Replacements in a nanobody designed against a Corynebacterium flavodoxin domain-containing protein

Target sequence: MIHIRFHSVYGSTKYYAEALAQAVGALSIEALDVPIPSDGLPVVILSPVHGPSIAGIKVAQRYHETHPIALVAVGMTLLDVAQKRDQMRSSAPEDCARFYLPGRLDYSQLNPAHRAAMTSLVAFLKAKPLKNANDKSIIVGYNKTVDHVDVDKLKPVIQWAHSAAS

Starting nanobody, numbered sequentially along the chain: EVQLQASGGGFVQPGGSLRLSCAASGSISSFDAIGWFRQAPGKEREFVSAISTGRDSDSYYADSVKGRFTISRDNSKNTVYLQMNSLRAEDTATYYCAPIDTDDPLGPFLYWGQGTQVTVSS

Predicted structure:
């Protein structure tokens, strides 16, 4: 049994949190700001890469000395690129496991601030003389629904949770 | 967490020059680039210029500013500069600096801040 804490803006992080709870069993599945009981059980913290991912790291910083912790980032970067970069390495506690899962985003339904951010990113990427596969994926997917959600990619997180709970 | 602060805006006559500064309060090495963006009232925010955070410090410019604007970086001060020359009325906007990161495509929202106003008027 584990605790799950998550933040979700466009739904894919919540989807993964619910699938994990079903696969492993959760005593709690709650928002990031809900306190974690002092029971020493493993905690999986899931958050989107943008903005709220900082809040997920803050939760890990608070509890990592008393609970085994896995941090899961959910984002639009291609999985193999994200795994190579390991963007939480420098900010997450060293003893926390780190995972990345591919997400889903309907760019046509972004709020105005997020739309401004995406317009800016796409303009920069179009200006680059050399574009990698991830750059091209972002440019092509802008103003469309892009769905990379793959529940099979939860398997390493599920394996971590079983190991940490034993 | 990195915080970026844009400054250096002001009033200037057409043909004049300004230099904007983007001071960073932390390591920028994890980003692909630091970019300048601008927004005029009633318009969408648009890309102006970017400089990569890599060793080569490659520079990128929107077509509307090529030849007039120069982006540069001073690593000792952890600051990115935008030198704006031959300014025109259409350059009037609030200017923002933000990181560019393909791993966090919506992340620039955290770094937009208030920006700095540039007004080009006779």
């Amino acid at each position: 049994m584990i605790h799950i804490r998550f933040h979700s803006v466009y739904g894919s992080t919540k989807y993964y949190a619910e699938a994990l709870a079903q696969a492993v069993g959760a005593l709690s599945i709650e928002a990031l700001d809900v306190p974690i009981p002092s029971d020493g059980l493993p905690v999986v913290i899931l958050s989107p890469v943008h903005g709220p991912s900082i809040a997920g790291i803050k939760v890990a910083q608070r509890y990592h000395e008393t609970h085994p912790i896995a941090l899961v980032a959910v984002g639009m970067t291609l999985l193999d690129v994200a795994q190579k970069r390991d963007q939480m390495r420098s900010s997450a506690p060293e003893d926390c496991a780190r995972f990345y899962l591919p997400g889903r985003l309907d760019y046509s339904q972004l709020n105005p601030a997020h739309r401004a951010a995406m317009t800016s990113l796409v303009a920069f990427l179009k200006a680059k003389p050399l574009k990698n596969a991830n750059d091209k994926s972002i440019i092509v997917g802008y103003n469309k629904t892009v769905d990379h959600v793959d529940v099979d990619k939860l398997k390493p997180v599920i394996q971590w949770a079983h190991s940490a709970a034993s | 967490e990195v915080q970026l602060q844009a400054s250096g805006g002001g009033f200037v006559q057409p043909g004049g020059s300004l230099r904007l500064s983007c001071a960073a309060s932390g390591s920028i090495s994890s980003f692909d680039a630091i970019g300048w963006f601008r927004q005029a009232p009633g318009k969408e925010r648009e890309f102006v210029s970017a400089i990569s955070t890599g060793r080569d410090s490659d520079s990128y410019y929107a077509d509307s500013v090529k030849g007039r604007f120069t982006i540069s970086r001073d690593n000792s001060k952890n600051t990115v500069y935008l030198q704006m020359n031959s300014l025109r009325a259409e350059d009037t906007a609030t200017y923002y600096c933000a990181p560019i990161d393909t791993d966090d495509p919506l992340g620039p929202f955290l770094y937009w801040g208030q920006g700095t106003q540039v007004t080009v008027s006779s």

All structures and effects on binding are a model's predictions, not measurements.

Trial 1 made P108V+F109Y in the binder's CDR3, where P108 grazed target A117 and F109 lay against target A113 and H114. The predicted interface became neither stronger nor weaker. V108 sat more fully on A117 and Y109 kept the old ring's partners, but the starting design remained the running best.

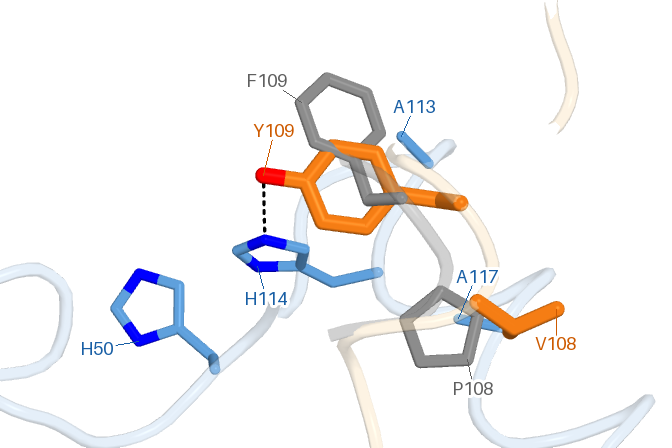
P108V+F109Y near target A113, H114 and A117, with old side chains gray, new ones orange and target residues blue. The close-ups each come from a single predicted structure, whose polar contacts are dashed; a bond that most other predictions lack is treated as absent in the text.

Trial 2 tested F109Y alone, adding a hydroxyl to the ring beside target A113 and H114. The variant was predicted to match the running best and was not kept. Y109 made no lasting contact, suggesting that this ring contributed little.

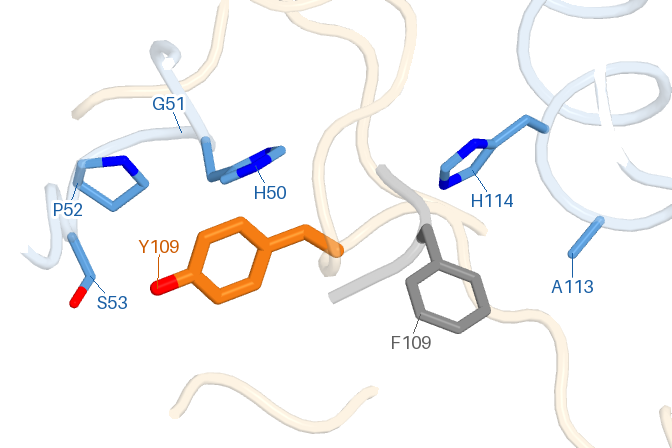
F109Y near target H50, A113 and H114.

Trial 3 made T102V in CDR3, where the threonine's backbone hydrogen-bonded to target T77. It made no difference to predicted binding and was dropped. V102 only brushed the target, and binder D104 lost a hydrogen bond to the target H50 backbone, apparently at little cost.

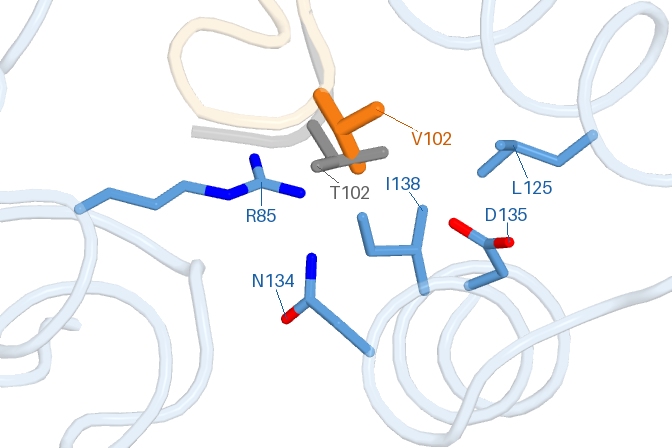
T102V near target R85, N134, D135 and I138.

Trial 4 combined D103Y+P108L in CDR3. D103 had a hydrogen bond to target T77 and a salt bridge with target R85, while P108 skimmed target A117. The modelled interface became stronger, making this the running best. Y103 lay against target T77, V81 and R85, and L108 against A117. Added hydrophobic contact may have outweighed the lost polar bonds, though neither replacement was isolated.

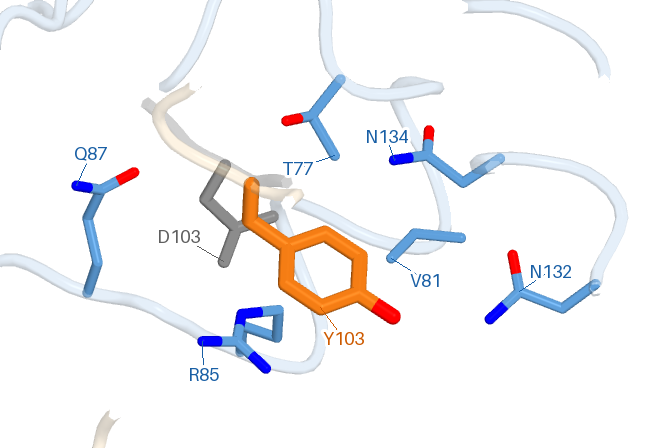
D103Y near target T77, V81 and R85.

Trial 5 made I100V+F109H, at CDR3 residues touching target F124 and target A113 and H114, respectively. The variant matched the running best in the prediction and was set aside. Both new residues kept those partners, suggesting tolerance for modest changes.

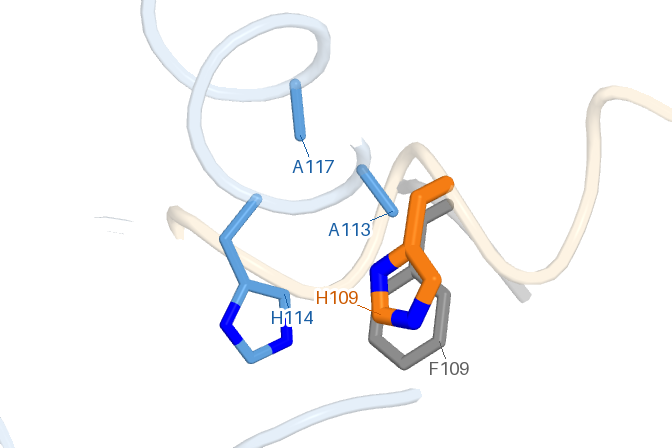
F109H near target A113, H114 and A117.

Trial 6 made L106F, at a CDR3 leucine nestled among target H50, L110, H114 and M118. It was predicted to improve binding and was carried forward. F106 kept those neighbours and also reached target L105, so the larger ring likely filled this pocket of hydrophobic and histidine side chains more completely.

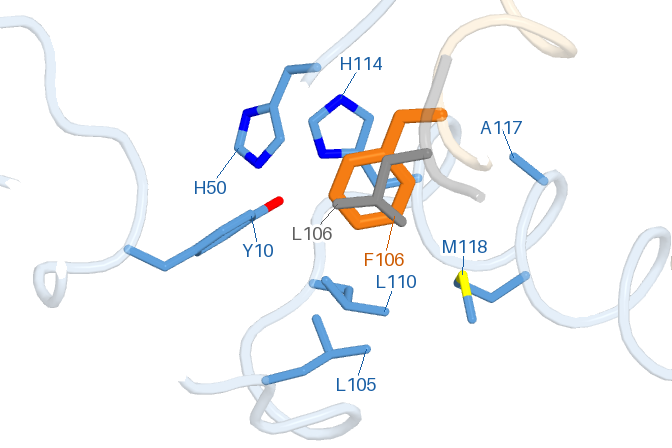
L106F among target H50, L105, L110, H114 and M118.

Trial 7 combined Y103R+L108I+L110K in CDR3. Y103 rested on target T77 and R85, while binder L108 and L110 had no consistent partners in this model. The predicted interface became far weaker, and the variant was discarded. It could not be placed reliably on the target. Repulsion between R103 and target R85 was one possible, untested cause.

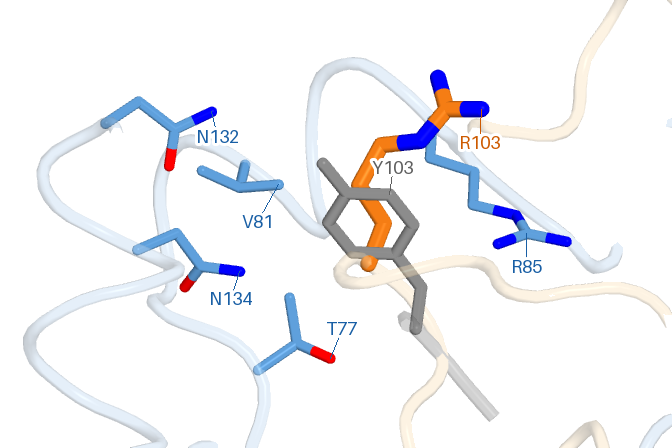
Y103R near target T77, V81 and R85.

Trial 8 made D104H+L108F+F109Y in CDR3. D104 touched target V49 and hydrogen-bonded to the target G51 backbone, L108 lacked a regular partner, and F109 met target A117. The variant was predicted to underperform the running best and was dropped. H104 traded the backbone bond for one to target Q87, F108 spread over target A117, S120 and L121, and Y109 met A113 and H114. The traded bond, or binder P105 losing contact with L121, may have offset the gains.

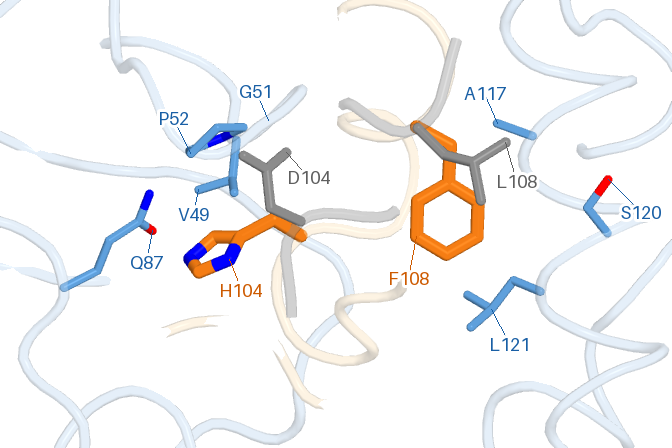
D104H+L108F near target G51, Q87, A117 and L121.

Trial 9 made L110Y, at a CDR3 leucine with no stable target contact. It left computed binding about the same and was not retained. Y110 reached target P52, but binder P105 again lost target L121, and the changes may have cancelled out.

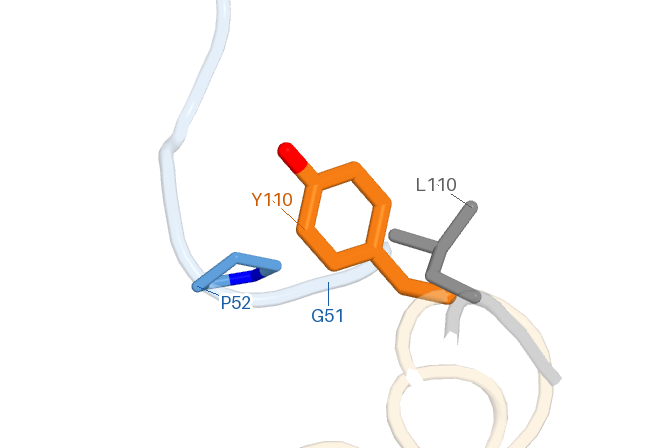
L110Y near target G51 and P52.

Trial 10 combined T102K+P105D+F106R in CDR3. T102 lightly touched target residues including N134 and D135, P105 sat on target M118 and L121, and F106 occupied its pocket. The modelled interface became far weaker, and the running best stood. No dependable bound arrangement emerged, plausibly because charges at 105 and 106 were costly to bury against nonpolar surface.

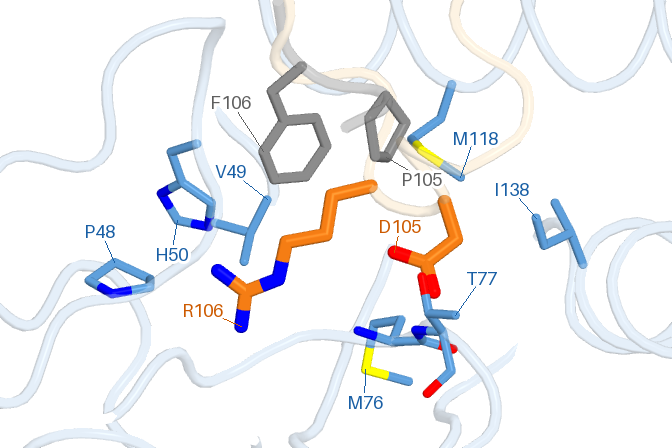
P105D+F106R, overlaid on the earlier design's pose, near target H50, M76 and M118.

Trial 11 made D104N+F109I+L110Y. D104 bonded to the target G51 backbone, F109 touched target A117, and binder L110 had no regular partner. The variant was predicted to outperform the running best and replaced it. N104 kept the hydrogen bond without a charge, I109 met target A113 and A117, and Y110 covered target G51 and P52. Because L110Y alone had been neutral, the gain probably required at least one of the other replacements.

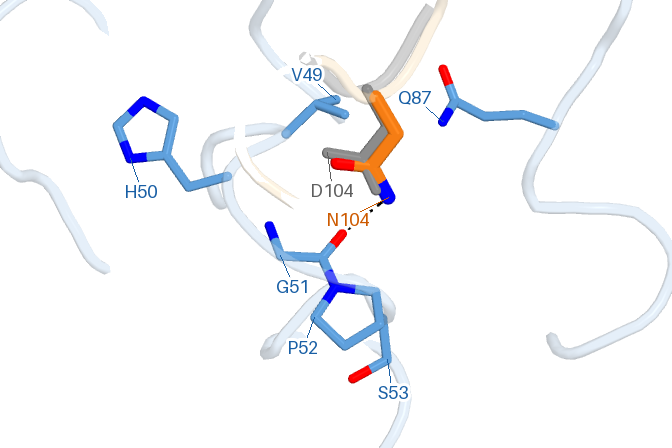
D104N near target V49, H50 and G51.

Trial 12 paired A33Y+F106G. A33 in CDR1 touched target F124, and F106 contacted target H50, H114 and M118. The pair was predicted to impair binding severely and was rejected. Y33 still met F124, but G106 only grazed M118. The emptied pocket was the likelier cause, although a cost from the bulky tyrosine could not be excluded.

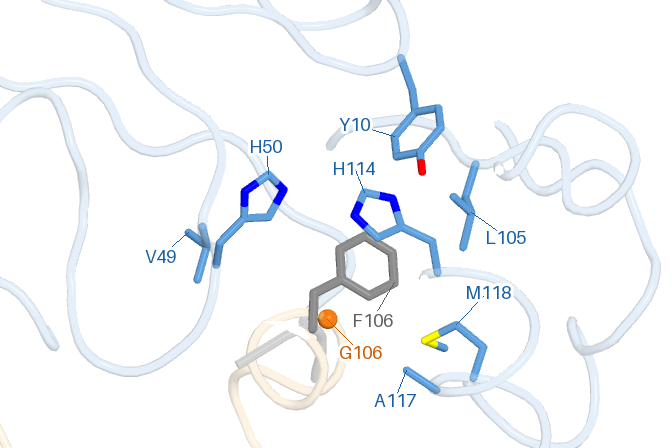
F106G near target H50, H114 and M118.

Trial 13 made F106D alone, replacing the ring among target H50, H114 and M118. The predicted interface became far weaker, so F106 stayed. D106 hydrogen-bonded to both histidines but lost M118, suggesting that polar bonds could not substitute for hydrophobic bulk here.

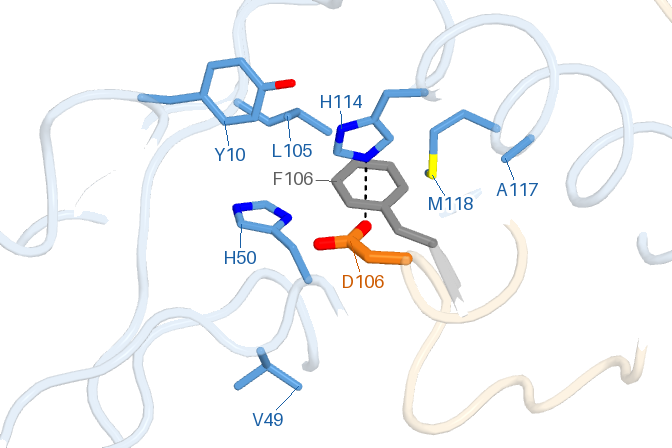
F106D near target H50, H114 and M118.

Trial 14 combined T102N+L108K+Y110R. T102 brushed the surface around target N134, L108 lay on target A117, and Y110 covered target G51 and P52. The variant underperformed the running best in the prediction and was dropped. N102 remained loosely engaged, K108 held no lasting contact, and R110 kept only P52. Exchanging nonpolar contacts for flexible, charged side chains may have been responsible.

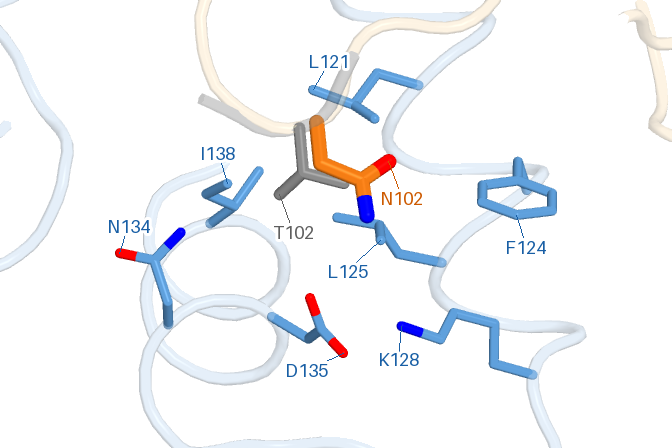
T102N near target L121, F124, N134 and D135.

Trial 15 made A33V+G107S, where A33 touched target F124 and G107 in CDR3 skirted target G51 and P52. The pair was predicted to improve binding and became the running best. V33 stayed on F124, and S107 added only a faint contact with target H50. The contacts did not explain the gain, though valine may have fitted more snugly or serine stiffened the loop.

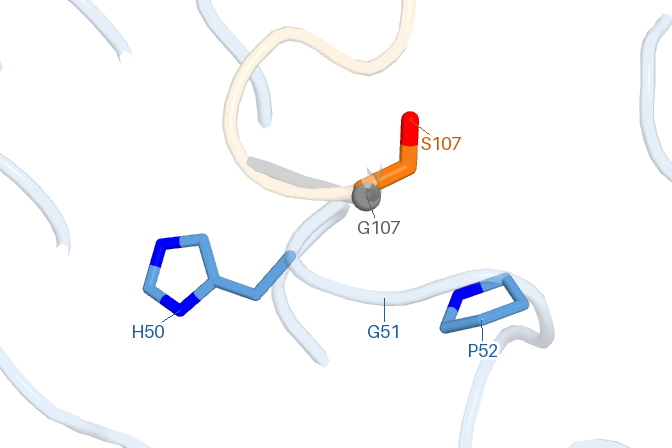
G107S near target H50, G51 and P52.

Trial 16 combined P105I+I109A+Y111R in CDR3. P105 rested on target M118 and L121, I109 touched target A113, and Y111 grazed target P52. The modelled interface became stronger, and the variant was kept. I105 additionally reached target M76 and I138, A109 retained A113, and R111 hydrogen-bonded to the P52 backbone. Fuller hydrophobic packing and the new bond were both plausible contributors.

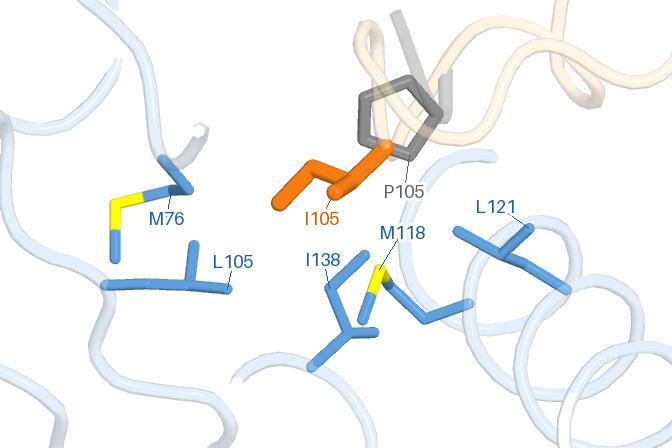
P105I among target M76, M118, L121 and I138.

That variant was the best overall, with a confidently modelled interface and far better predicted binding than the start.

Final sequence: EVQLQASGGGFVQPGGSLRLSCAASGSISSFDVIGWFRQAPGKEREFVSAISTGRDSDSYYADSVKGRFTISRDNSKNTVYLQMNSLRAEDTATYYCAPIDTYNIFSLAYRWGQGTQVTVSS

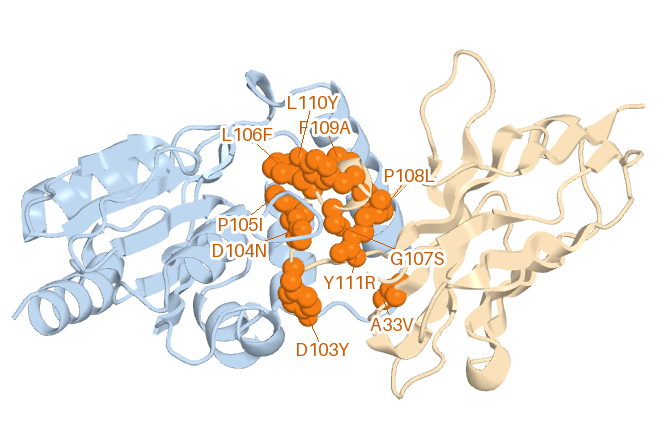
The final complex, with the target pale blue, the binder pale orange and side chains differing from the start as orange spheres.

The predictions favored a hydrophobic CDR3 core. The clearest preference was for phenylalanine at binder position 106, among target H50, H114 and M118. Combined replacements supported isoleucine at 105 toward target M76, L121 and I138, tyrosine at 103 against target T77, V81 and R85, and leucine at 108 on target A117. Around this core, binder N104 and R111 hydrogen-bonded to the backbone of target H50 to P52, with Y110 alongside, and binder D32 paired with target R85. Binder V33, F47, A50, Y60 and I100 surrounded target F124, while position 109 accepted varied side chains.

The predictions argued most directly against aspartate at 106. With less certainty, because other replacements accompanied them, they also disfavored glycine or arginine at 106, aspartate at 105, histidine at 104, and positive charges at 102, 103, 108 and 110.